Designing a minibinder against ParB

The target is the chromosome partitioning protein ParB from unclassified Luteitalea.

Target sequence: MKTALRCLVVAALVCPSPSMAQVPGETFDALVAKVVDGDTIDVRRAGGHATIRIRLDGIDTPERGEPFSSAATRFTRAESFGRTVRVRGTDVDRYGRLVARVTREGADLSVSLVRAGLACVYRKYSRDPLLLRAEAEARSAARGLWGTTPQPRCVEQAR

Starting minibinder: MSELDRLFALSFRALIALQSALKAEPPDLKTAEKELKKFEKYAKEFSKEIKSSGLSAEDSADDEFTAKRFKKALKKAEKKLKKLQ

This is the structural model for those sequences.
């Protein structure tokens, strides 16, 4: 690989592949190297050194200083940190993060957070029936956010 | 992974399983009793760990709020389980 060539080669197929880190629609396995907050993790692909920042697709967790912000972060860390997860990229956001669904042992992390009442479904970007059903369950059980208000701040921001 | 992270996750897993058992048709009373005991244990340990963690009041405020929510959920589940027996 001649990354130093900076895509000068007529065989553009060897052009540095930033797409390996940020291609929507790609599915890959990665180690969770850091949990930044409830809906943001850093991963490293098998055999790679680059860190990819993942924004969990379809959800929004409480911001720092809001009720359950630490709880959401702790949940994500307990479910994913130091483990290999499957990442399915769906988009790249305006901050350069890979928007993705993340699964481990068949469990979707976005769905798990919503079911726990630690995230809202971000309806501007998702109409996933699994997320909507998980949110209805959390509301019905008054879990997390739903035990304090029917209108958490993350629902208002998602509009 | 910190001890607070572990105790939080164990508490929430038990709570979800407890609530699912209570909502089952018919209610799964054996599972509900089992998960209630787990939830009570882990939620109490979570509360103790917050205090022993050495965090300032500001740094632990969200965890203390979560611990309060666990206590409320425990009381609600105990009451519901008693009614179903």
């Amino acid at each position: 690989m001649k990354t130093a060539l900076r895509c000068l080669v007529v065989a553009a197929l060897v052009c540095p592949s930033p797409s390996m880190a940020q291609v929507p629609g790609e599915t890959f396995d990665a180690l969770v190297a850091k949990v930044v907050d409830g809906d943001t993790i850093d991963v490293r692909r098998a055999g790679g050194h680059a860190t990819i920042r993942i924004r969990l697709d379809g959800i929004d967790t409480p911001e720092r200083g809001e009720p359950f912000s630490s709880a959401a972060t702790r949940f994500t860390r307990a479910e994913s940190f130091g483990r290999t997860v499957r990442v399915r990229g769906t988009d790249v956001d305006r901050y350069g993060r890979l928007v993705a669904r993340v699964t481990r042992e068949g469990a979707d992390l976005s769905v798990s957070l919503v079911r726990a009442g630690l995230a809202c479904v971000y309806r501007k970007y998702s109409r996933d029936p699994l997320l909507l059903r998980a949110e209805a369950e959390a509301r019905s059980a008054a879990r997390g956010l739903w035990g304090t208000t029917p209108q958490p701040r993350c629902v208002e921001q998602a509009r | 992974m910190s001890e607070l992270d572990r105790l939080f996750a164990l508490s929430f897993r038990a709570l979800i399983a407890l609530q699912s058992a209570l909502k089952a048709e018919p209610p799964d009373l054996k599972t509900a009793e089992k998960e209630l005991k787990k939830f009570e244990k882990y939620a109490k340990e979570f509360s103790k760990e917050i205090k022993s963690s050495g965090l300032s009041a500001e740094d632990s405020a969200d965890d203390e709020f979560t611990a309060k929510r666990f206590k409320k959920a425990l009381k609600k589940a105990e009451k519901k389980l008693k009614k179903l027996q």

Nothing here was tested at the bench; all structures and binding effects are computed predictions.

Does the binder mutation F65L raise, lower or preserve binding to the target?

Result: It lowers predicted binding. In the parent, here the starting design, F65 on helix 3 rests against the target's P67, F68 and T148. Leucine reaches only P67, so it probably covers this loop surface less well. The mutation is dropped.

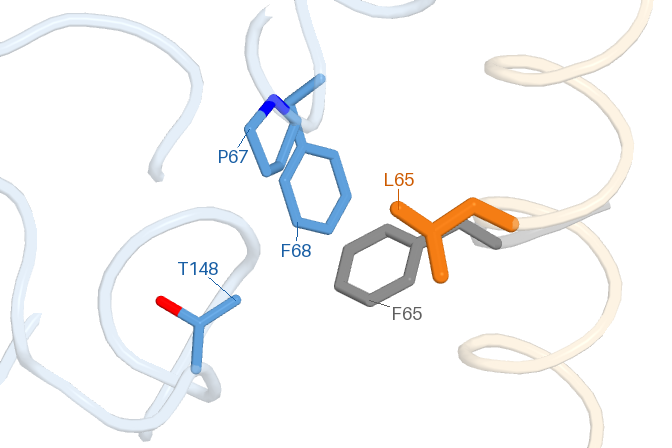
F65L beside target P67, F68 and T148, with the old side chain gray, the new one orange and target residues blue. Throughout, dashed lines are the polar contacts of just the one model drawn; a bond that most other predictions lack is treated as absent in the text.

Would Q19D, D63Y and F65R together hurt how this binder sticks to the target?

Result: Yes, they are predicted to hurt badly, and none is kept. In the parent, Q19 on helix 1 hydrogen-bonds to target R143, D63 on helix 3 forms a salt bridge with target R74, and F65 covers the loop surface. The variant has no reliable pose, so its contacts are unknown and no single mutation can be blamed.

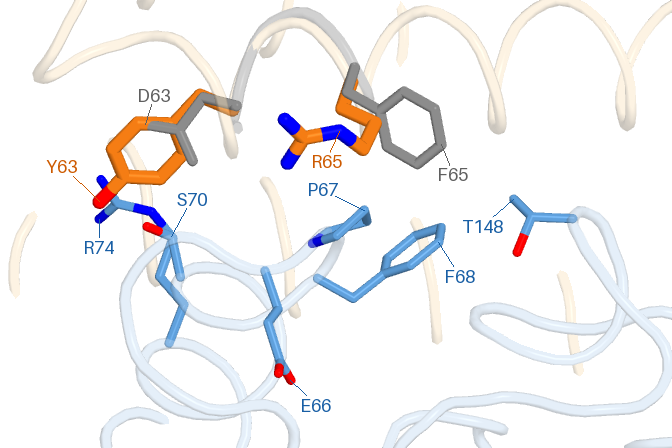
F65R and D63Y laid onto the parent's pose, near target P67, F68, S70 and R74.

Does the L4I variant gain or lose affinity compared with the parent?

Result: It loses predicted affinity and is set aside. At this spot early in helix 1, leucine and isoleucine both lean on target R74, so the contacts do not explain the loss.

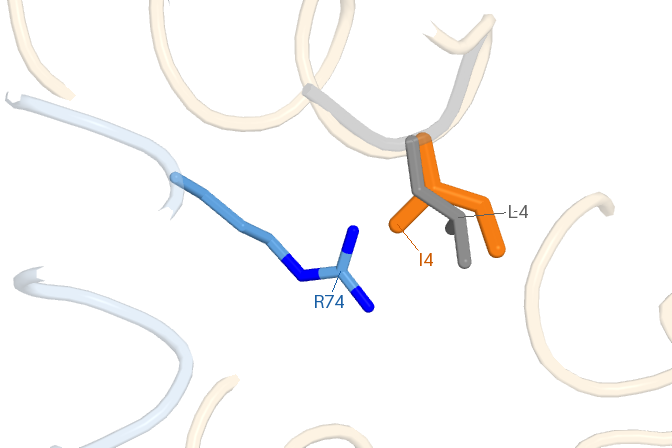
L4I beside target R74.

If the binder carried L4Q, D5E and R69K, would its binding get stronger?

Result: No, it is expected to weaken sharply, so the parent stays. The parent's L4 touches target R74, its D5 forms salt bridges with target R74 and R77, and its R69 meets target F68, G147 and T148. D5E and R69K preserve charge but alter reach. With no dependable pose for the variant, the cause remains open.

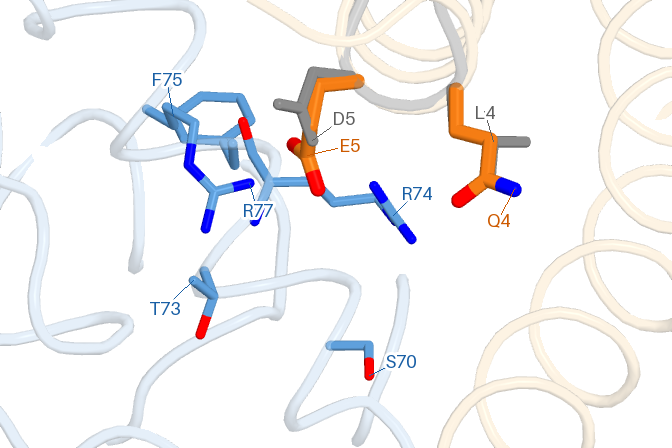
D5E and L4Q laid onto the parent's pose, near target R74, F75 and R77.

Does R69Q reduce binding to the target?

Result: No, it increases predicted binding, and this design becomes the parent. On helix 3, R69 lies against target F68, G147 and T148 and hydrogen-bonds to the G147 backbone. Glutamine keeps only F68, and binder D62 also loses touch with target P67. Fewer contacts do not explain a gain, though a shorter, neutral side chain may suit this spot.

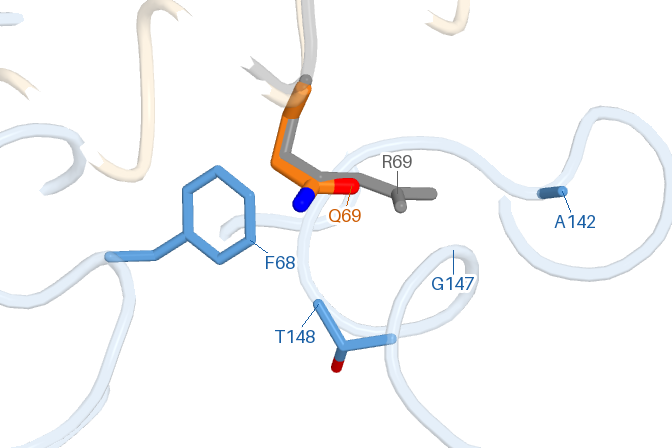
R69Q with target F68, A142, G147 and T148.

Does the variant with L4Q, A43V and S52K enhance binding?

Result: Yes, it enhances modelled binding, and all three are carried forward. Q4 leans on target R74 as leucine did, while positions 43 and 52 on helix 2 make no lasting target contact before or after. Elsewhere, binder L15 now meets target R143, binder Q19 hydrogen-bonds to the target's A141 backbone, and binder Q69 reaches target T148. The binder may sit a little differently, but the credit belongs to the group.

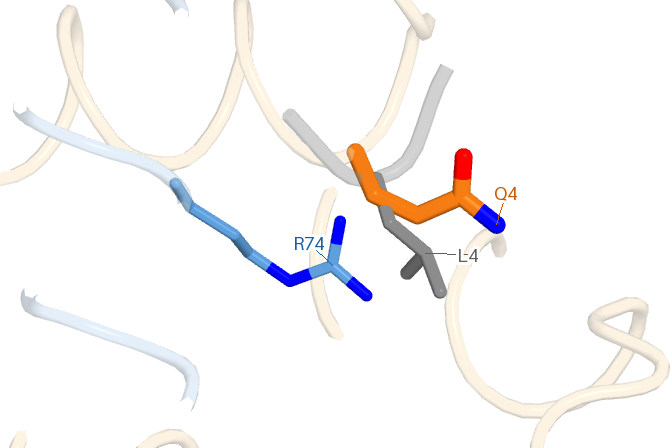
L4Q beside target R74.

Does F8V raise, lower or preserve binding?

Result: It raises predicted binding by a large margin and joins the parent. F8 on helix 1 contacts target A71, R74, F75 and L118, whereas valine touches only A71 and R74. Binder F12 now reaches target F68 and F75, and binder S2 hydrogen-bonds to R74, although binder Q69 loses target T148. Removing the bulky ring plausibly lets the helix settle and F12 use more of the hydrophobic surface.

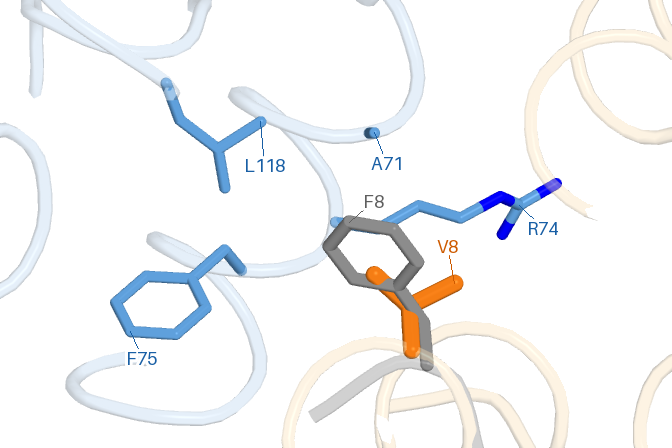
F8V with target A71, R74, F75 and L118.

Would K23H hurt how this binder sticks to the target?

Result: No, the prediction shows no real effect, and K23 stays. This helix 1 lysine hydrogen-bonds to the side chain and backbone of target S140, while histidine makes no stable contact. Those bonds apparently add little, perhaps because water can replace them.

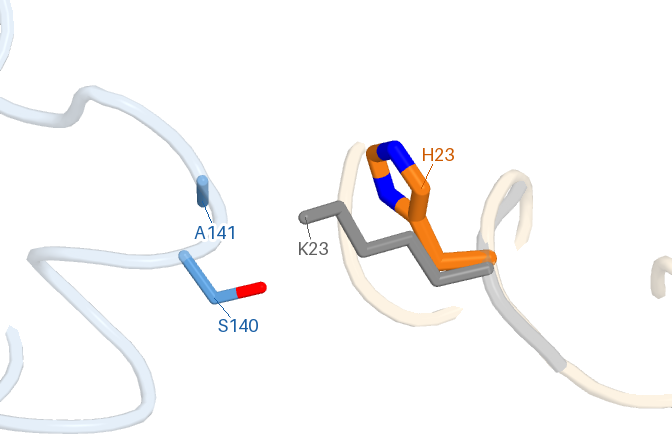
K23H near target S140 and A141.

Does the V8Q variant gain or lose affinity compared with the parent?

Result: Neither; computed affinity is conserved, and valine is retained. Glutamine keeps the contacts with target A71 and R74 and adds a hydrogen bond to the A71 backbone, while binder F12 loses target F68. Since valine and glutamine both work, avoiding a bulky ring seems to matter more here than polarity.

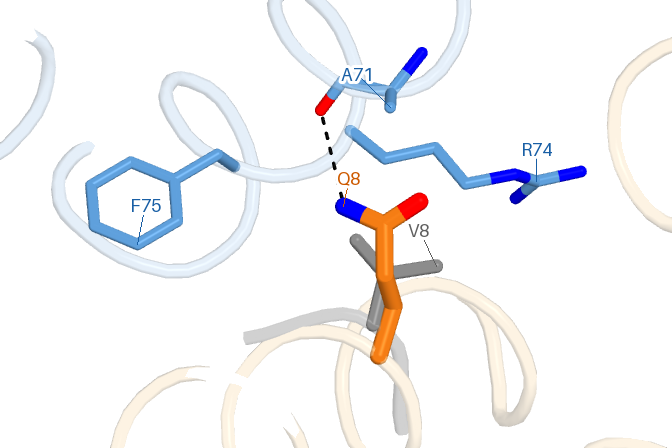
V8Q with target A71, R74 and F75.

If the binder carried F46H, would its binding get stronger?

Result: No, predicted binding stays about the same, and the parent is unchanged. Neither side chain at this helix 2 position holds a target contact, which probably explains the tolerance. The hydrogen bond to target R74 passes from binder S2 to Q4, and binder D62 gains contact with target F68.

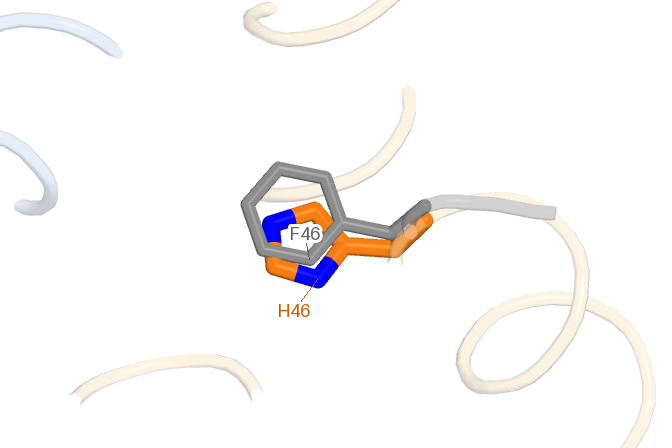
F46H, with no target residue close enough to be drawn.

Does D5Y reduce binding to the target?

Result: Yes, it reduces predicted binding and is discarded. D5 on helix 1 pairs its negative charge with target R74 and R77; tyrosine merely rests against R77. Binder M1 and S2 also lose their holds on target A78 and R74. New contacts elsewhere, including binder A9 with target F75, apparently cannot make up for the missing salt bridges.

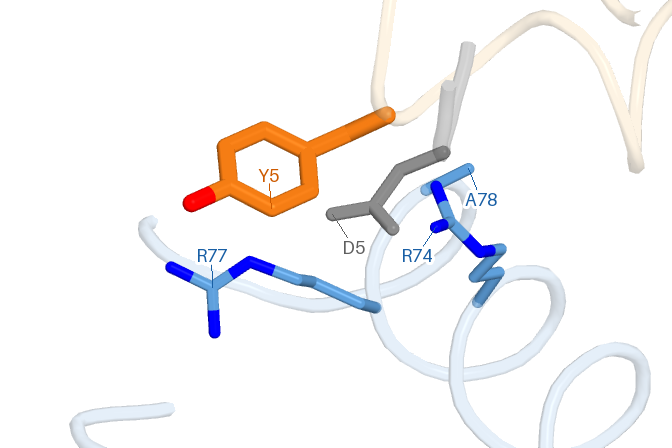
D5Y with target R74, R77 and A78.

Does the variant with I16V, D62E and F65K enhance binding?

Result: No, modelled binding is essentially unaltered, and none is adopted. On helix 1, V16 keeps isoleucine's contacts with target R115 and R143 but loses A116. On helix 3, E62 touches target S70 without aspartate's hydrogen bond, and K65 leaves the target loops altogether. Binder Q19 also loses its bond to target A141. This parent seems able to spare these contacts, though the mutations could offset one another.

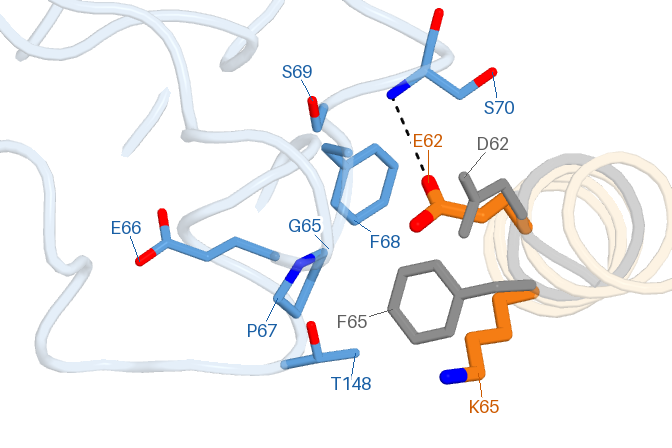
D62E and F65K near target P67, F68, S70 and T148.

Does R13Y raise, lower or preserve binding?

Result: It preserves predicted binding, and arginine stays. R13 on helix 1 forms a salt bridge with target E79 but sits near the like charge of target R104. Tyrosine lies against target F75 and E79 and hydrogen-bonds to E79. Giving up the salt bridge may be balanced by added packing and less repulsion.

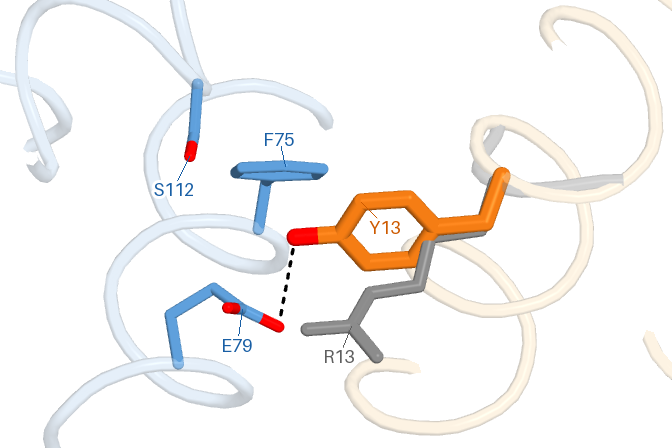
R13Y with target F75, E79 and S112.

Would F65R alone hurt how this binder sticks to the target?

Result: No, it likely has no real effect on computed binding, and F65 remains. Arginine keeps target P67 and F68 but loses T148. Binder D59 and D62 gain hydrogen bonds to target S70 and A71, while several helix 1 contacts slip. Leucine was costly here in the starting design, so the need for phenylalanine may depend on the rest of the binder.

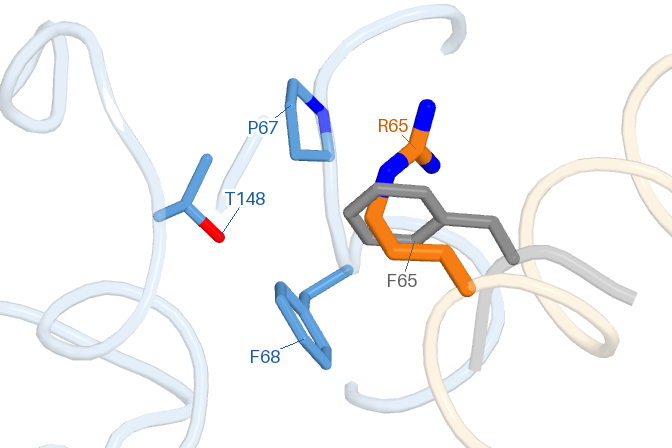
F65R with target P67, F68 and T148.

Does the variant with D5K, I16E and D62E gain or lose affinity compared with the parent?

Result: It loses a great deal of predicted affinity, adopts a different pose and is rejected. K5 makes no lasting contact, whereas aspartate paired with target R74 and R77. E16 leaves isoleucine's site at target R115, A116 and R143 for R77 and F81. E62 spreads from target S70 onto F68 and A71. Reversing the charge beside two arginines and charging a packing position are both plausible causes, but neither is tested alone.

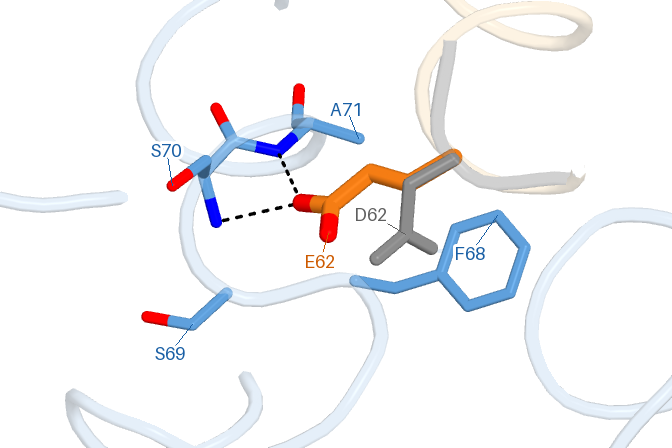
D62E near target F68, S69, S70 and A71, with the old binder laid onto the new pose.

The best design overall carries L4Q, F8V, A43V, S52K and R69Q. It is predicted to bind far better than the start, with a confidently modelled interface.

Final minibinder: MSEQDRLVALSFRALIALQSALKAEPPDLKTAEKELKKFEKYVKEFSKEIKKSGLSAEDSADDEFTAKQFKKALKKAEKKLKKLQ

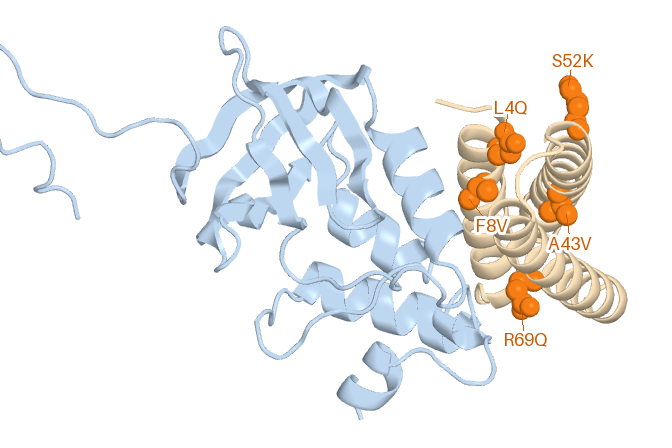
The final complex, with the target pale blue, the binder pale orange and side chains that differ from the start as orange spheres.

For this target, the predictions favor acidic side chains facing its R74 and R77: aspartate at binder position 5 pairs with both, and binder D63 adds a salt bridge to R74. They also favor valine or glutamine at position 8, which seems to leave room for binder F12 to cover target F68, F75, A116 and L118. Binder I16 packs against target R115, A116 and R143, with binder L15 and Q19 also engaging R143, although F12, L15 and Q19 are never varied alone.

On helix 3, glutamine is preferred to arginine at position 69, beside target F68. Binder positions 13, 23 and, in the later parent, 65 tolerate the replacements tried. The predictions argue against a bulky ring at position 8, losing the negative charge at 5, and, in the starting design, isoleucine at 4 or leucine at 65. More tentatively, they discourage a charge at 16.